# Nanobody variants against 6-carboxy-5,6,7,8-tetrahydropterin synthase

The target is 6-carboxy-5,6,7,8-tetrahydropterin synthase, possibly a single domain of it, and the binder is a 119-residue nanobody.

Target sequence: MYAVEVRDHIMIAHSFKGAVFGPAQALHGATFVIDAAIMADTLDANAVVVDIGRAHEVLKGVLEPLNYKNLDTIPELAGKNTTTEFLTRHVYDRLAEAARDGKLGREGRDLKAIRVTISESHLARAWYEAPLWPGA

Starting nanobody: ELQLVESGGGLVQAGGSLTVSCAASGFTLSDYNVGWSRQAPGKERELVAAIDTDGYTHYADTVKGRFTISRDNAKNTLYLQMNSLKPEDTAMYYCAKIDVNGGGITFYWGQGTQVTVSG

Predicted complex (target, then binder):
């Protein structure tokens, strides 16, 4: 299986609810690095999985609503612990929708899976990976 | 001492263009995330554009495609080119140094420059 990966980053603030989070219960800032891997069993007529420029443009569009924001104030995220793990799925869902709709510049059915990896520092990262077409 | 001095505001007709600038002193613009916010009467201050240390830009949906942020590192000056201006773009425009730290996202503002769009 082939993959092409694009990278971007966002700067956010957030806070977590729960005594287990200790100091992270207070508002704090973070810079997250996001890697999105687009996977396919085949290359297209141009010998690519998808165009890298298009993939990066789509990733940027998915991330823009989060960038330079306090995530606690975003309605769809309010009341949730926006952990690195949680955010991988949030980004995955939006990339997967775009991929299924052909927004990556290739028929969504020709693509197999997406992995989203988010690094919160040089020491830790989380990822979520799922097939674009589960079942059957 | 950190200083941000905005200039270039004024009255402009709807559909017109205007460039505002921000002279920075006390720090090197290219070492920090920097941007432009605006505040219309009775509204909250809104980040409209930012540029990071790598030159990567961010725009609010309300200005995307119409506004362009840039910087001149030799002059330590930040610019906002505003095209296709609308009456709803009328606001005080503030230059900002943007810091992400343990306290969240912190903005250091200049005094602002007024942009008024008529028609």

The target site spans strand residues D8, H9, M11 to A13 and H28 to T31, helix residues K60 and E64, and loop residues L27 and N67 to K69. Numbering is sequential along each chain and follows no antibody scheme.

All structures and outcomes here are computed, and none is measured in a laboratory. Each design is built from and compared with the best design so far. At first this is the starting nanobody, which has no reliable placement on the target.

## 1. D52T+T53P+V100I

These mutations alter D52 and T53 in CDR2 and V100 in CDR3, none of which has contacts that can be assigned. Predicted binding is weaker. The variant also lacks a reliable placement, so contacts cannot explain the loss.

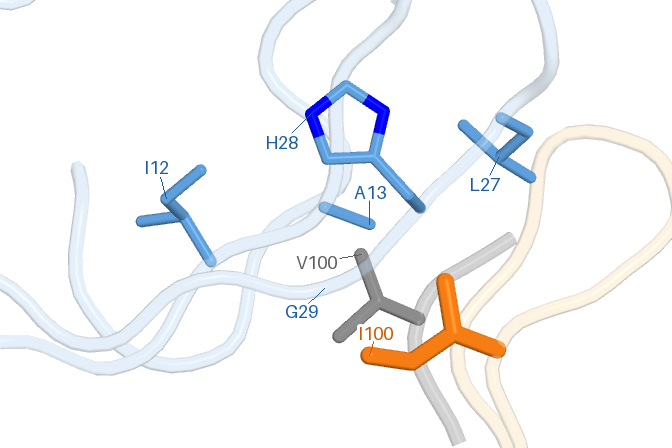
V100I near target I12, A13 and L27 to G29, with the old binder overlaid on the new pose, the old side chain gray, the new one orange and the target blue. These views use one predicted model apiece and draw its polar contacts as dashes; the text counts only contacts that most of the models share.

## 2. I105R

Arginine replaces the hydrophobic I105 of CDR3, whose partners in the starting design are unknown. This design is predicted to bind worse. Its position is too uncertain to show what the added charge meets.

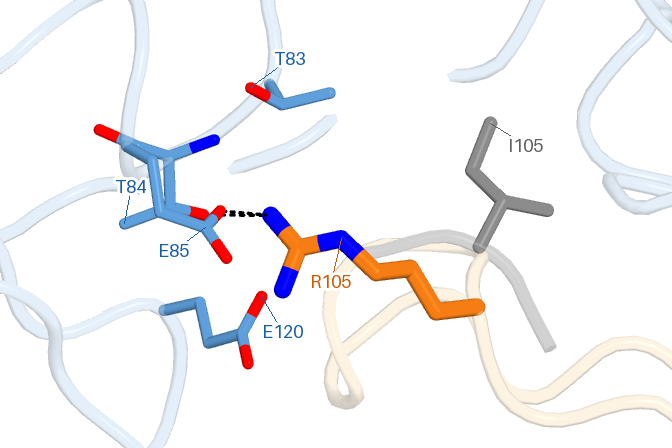
I105R in overlay, with target T83, T84, E85 and E120.

## 3. I98T

I98 in CDR3, also without defined contacts, becomes the smaller, more polar threonine. The result is a poorer predicted binder, again with no dependable structure to interpret. The starting nanobody remains the best design so far.

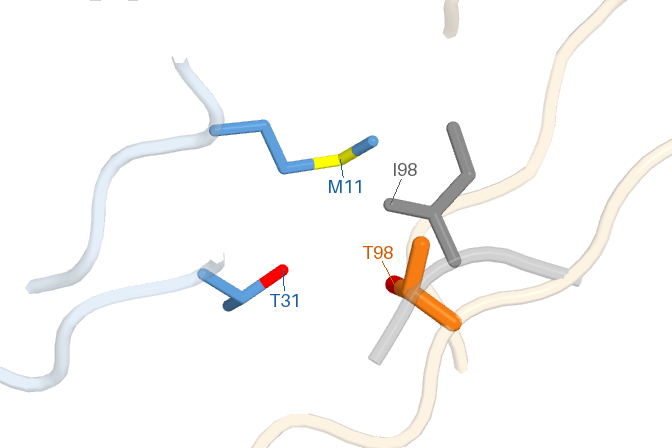
I98T in overlay, with target M11 and T31.

## 4. D52E+V100I

D52 and V100, neither with known partners, each gain one carbon and keep their chemical character. Predicted binding is much stronger, and both mutations are carried forward.

The nanobody now takes a well-defined position. Its E52 hydrogen-bonds to target H9 and Y68 and rests against H9 and M11, while its I100 lies against target M11, G29 and A30. The longer acid plausibly reaches polar partners that aspartate cannot, and isoleucine may cover the nonpolar strand surface more fully. Neither mutation is tested alone, although design 1 shows that V100I does not ensure a gain in every combination.

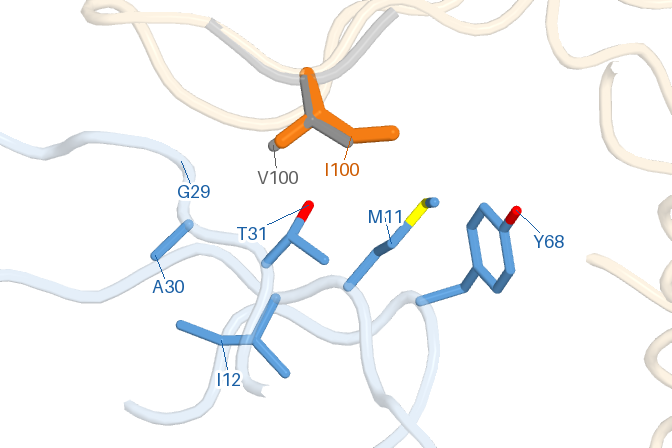
V100I with target M11, I12, G29, A30, T31 and Y68.

## 5. G104H

G104 in CDR3, which grazes target A13, L27, H28 and G29, becomes histidine. The mutation is predicted to diminish binding sharply, and the nanobody loses its defined position. There may be no room for a ring so close to the target strands, or the loop may need a backbone shape that only glycine adopts easily.

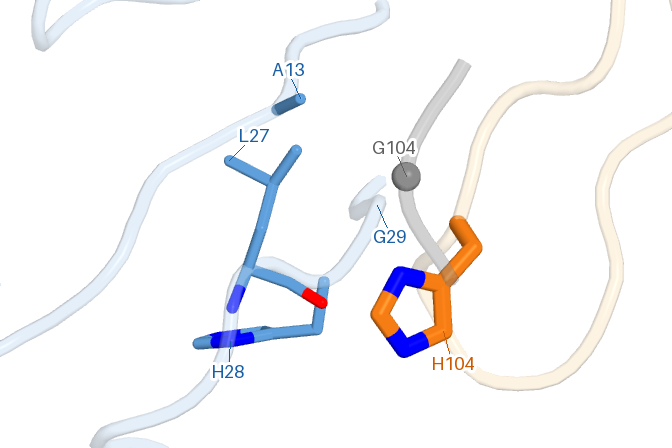
G104H overlaid on the earlier pose, with target A13, L27, H28 and G29.

## 6. G104P+I105F

Proline replaces the same glycine, and phenylalanine replaces I105, which sits against target I12, A13 and Y68. The pair is predicted to bind far worse, with no trustworthy placement. Proline could distort the loop and phenylalanine could crowd its hydrophobic patch, but the two effects cannot be separated.

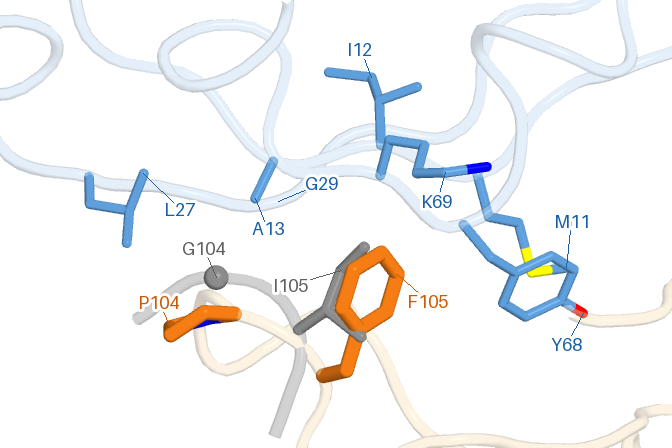
G104P+I105F with target M11 to A13, L27, G29, Y68 and K69.

## 7. F107Y

F107 in CDR3 has no consistent target contact, and this mutation adds a hydroxyl to its ring. Predicted binding is stronger, making this the best design so far.

Y107 lightly brushes target Y68. Elsewhere, binder N33 and E52 lose their packing against target M11, and binder I105 loses target A13. These contacts do not readily explain the gain, though a more polar ring may suit the edge of the interface.

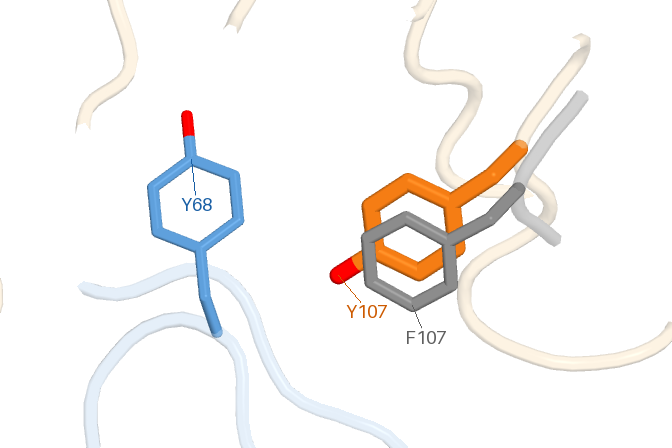
F107Y beside target Y68.

## 8. Y56L+N101D+Y107K

Y56 in CDR2 hydrogen-bonds to target D8 and K60 and lies against D8 and H9. In CDR3, N101 forms a main-chain hydrogen bond with the backbone of target G29, and Y107 grazes target Y68. Replacing all three gives a much poorer predicted binder that cannot be placed reliably. Leucine cannot make the hydrogen bonds of a tyrosine hydroxyl, which is one likely cost, but the two new charges may also contribute.

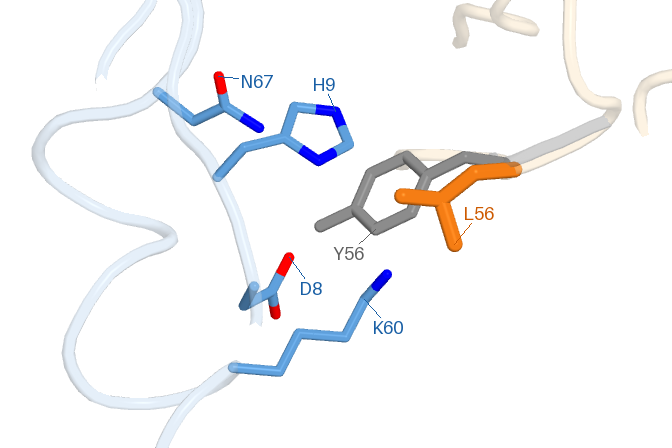
Y56L overlaid on the earlier pose, with target D8, H9, K60 and N67.

## 9. G104L

Leucine takes the place of G104, next to target A13 and L27 to G29. Predicted binding is far weaker, and the binding mode becomes uncertain. A hydrophobic side chain fares like the polar histidine, which suggests a problem of space or backbone geometry more than polarity.

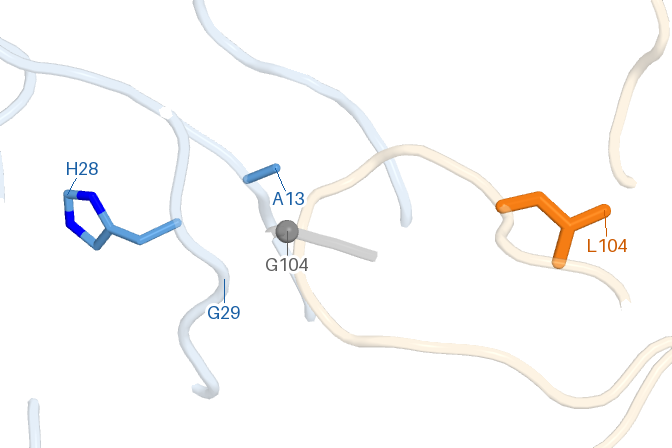
G104L overlaid on the earlier pose, with target A13, H28 and G29.

## 10. I98F

Binder I98, which rests against target Y68, becomes phenylalanine. This design is predicted to bind much worse and has no settled position. Both residues are hydrophobic, so the larger, flat ring probably fits poorly beside Y68.

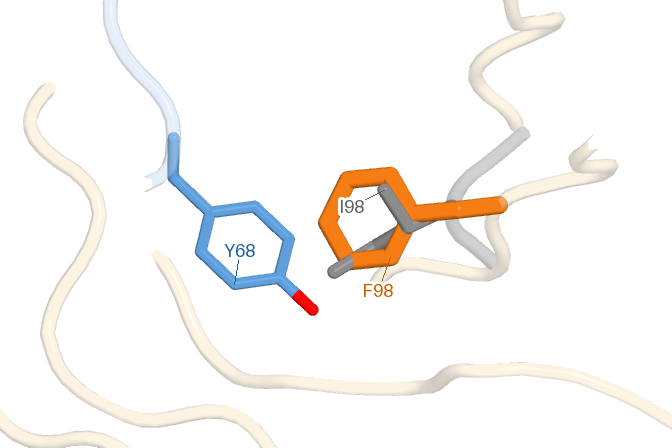
I98F overlaid on the earlier pose, with target Y68.

## 11. Y56D+Y59R+G104S

This design replaces Y56, the partner of target D8, H9 and K60, along with Y59, which skims target E64, and G104 beside the target strands. Together the mutations are predicted to diminish binding greatly, and no reliable contacts can be read. Aspartate at 56 may repel target D8, and serine may disturb the loop at 104, but no single cause is isolated.

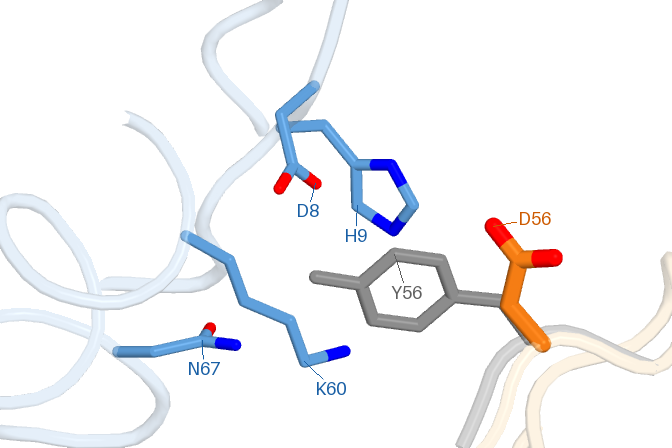
Y56D overlaid on the earlier pose, with target D8, H9, K60 and N67.

## 12. H58I

H58 in CDR2, which lies against target N67 and Y68, becomes isoleucine. Predicted binding is weaker. I58 keeps the contact with Y68 but loses N67, and binder A50 also loses Y68. The flat histidine ring seems to match this target loop better than a branched aliphatic group does.

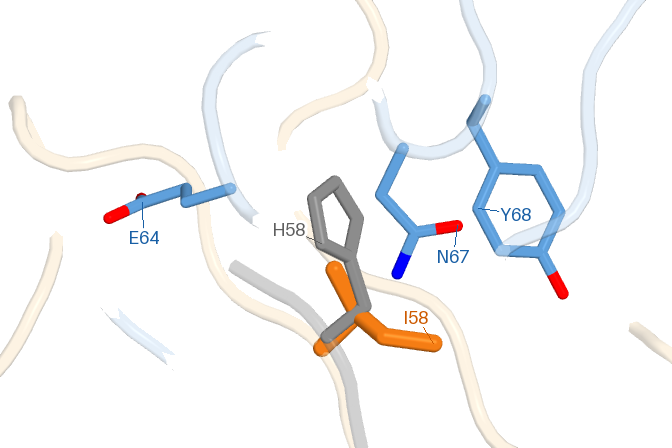
H58I with target E64, N67 and Y68.

## 13. T53P+Y59F+G103K

In CDR2, T53 has no consistent contact and Y59 skims target E64, while G103 in CDR3 grazes target L27 and H28. The combination is predicted to boost binding, and all three mutations are kept.

Neither P53 nor F59 holds a steady contact, and K103 touches L27 and H28 only lightly. Binder I105 regains its packing against target A13. The benefit may come indirectly from loop shape, but the contacts do not identify the mutation responsible. T53P also appears in the poorer design 1, so it cannot be assumed to help alone.

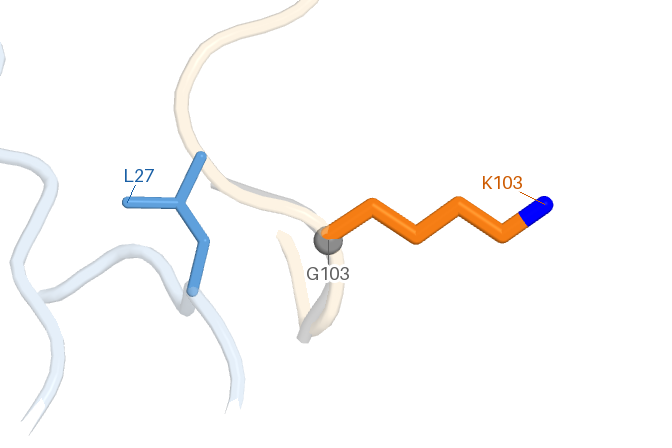
G103K beside target L27.

## 14. H58L+N101H

Leucine replaces H58, which packs against target N67 and Y68, and histidine replaces N101, the backbone partner of target G29. This design is a far poorer predicted binder.

H101 keeps the backbone bond, while L58 holds Y68 but loses N67. Binder A50 loses target Y68, binder I100 loses target A30, and the salt bridge from binder K64 to target E64 disappears. New contacts, from binder D61 to target E64 and from binder I100 and Y107 to target Y68, apparently do not compensate. The losses around position 58 echo H58I, although N101H may share responsibility.

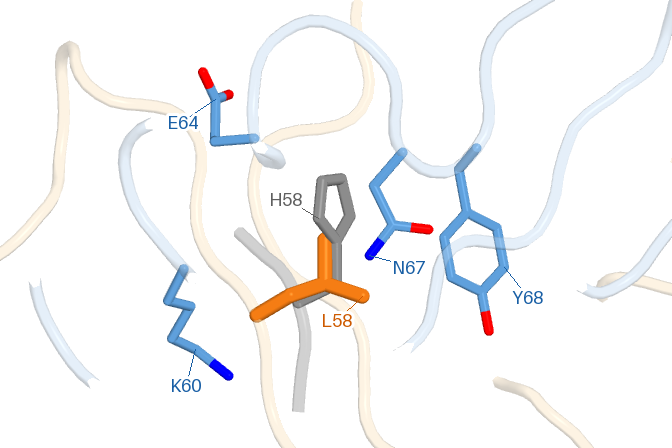
H58L with target K60, E64, N67 and Y68.

## 15. Y56R+I100G+G104A

The mutations replace Y56 at target D8, H9 and K60, I100 at target M11, G29 and A30, and G104 near target A13 and L27 to G29. Predicted binding is much weaker, with no dependable placement. Losing the tyrosine's interactions, removing a hydrophobic side chain and adding a methyl at 104 are all plausible causes.

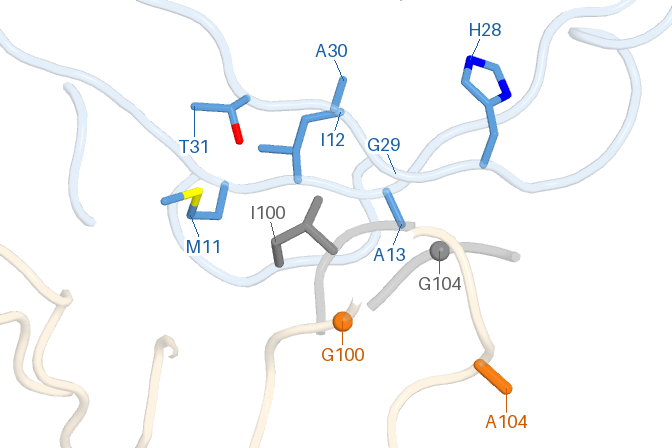
I100G+G104A overlaid on the earlier pose, with target M11 to A13 and H28 to T31.

## Final design and target preferences

Design 13 is the best overall. It carries D52E+T53P+Y59F+V100I+G103K+F107Y, has a confidently modelled interface and is predicted to bind far better than the start.

Final sequence: ELQLVESGGGLVQAGGSLTVSCAASGFTLSDYNVGWSRQAPGKERELVAAIEPDGYTHFADTVKGRFTISRDNAKNTLYLQMNSLKPEDTAMYYCAKIDINGKGITYYWGQGTQVTVSG

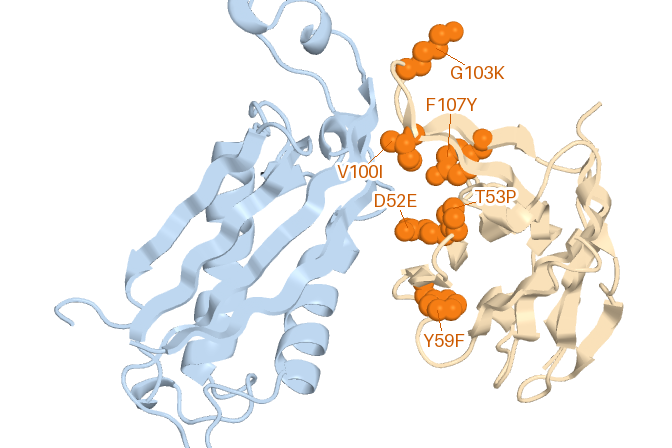
The final complex, with the target pale blue, the binder pale orange and side chains that differ from the start as orange spheres.

The predictions favor a binder that surrounds target Y68 with L47, A50, H58, I98 and I105, and covers the neighboring strands with the aliphatic I100 and I105. On the polar side, they favor glutamate at 52 for target H9 and Y68, and tyrosine at 56 for target D8 and K60, although both positions are varied only in combination. Backbone hydrogen bonds link binder T57 to target K60 and binder N101 to target G29, and binder K64 pairs with target E64.

Single mutations give the clearest guidance. The predictions favor glycine at 104, isoleucine at 98 and 105, histidine at 58 and tyrosine over phenylalanine at 107. They disfavor added bulk at 104, phenylalanine or threonine at 98, arginine at 105 and a branched aliphatic side chain at 58.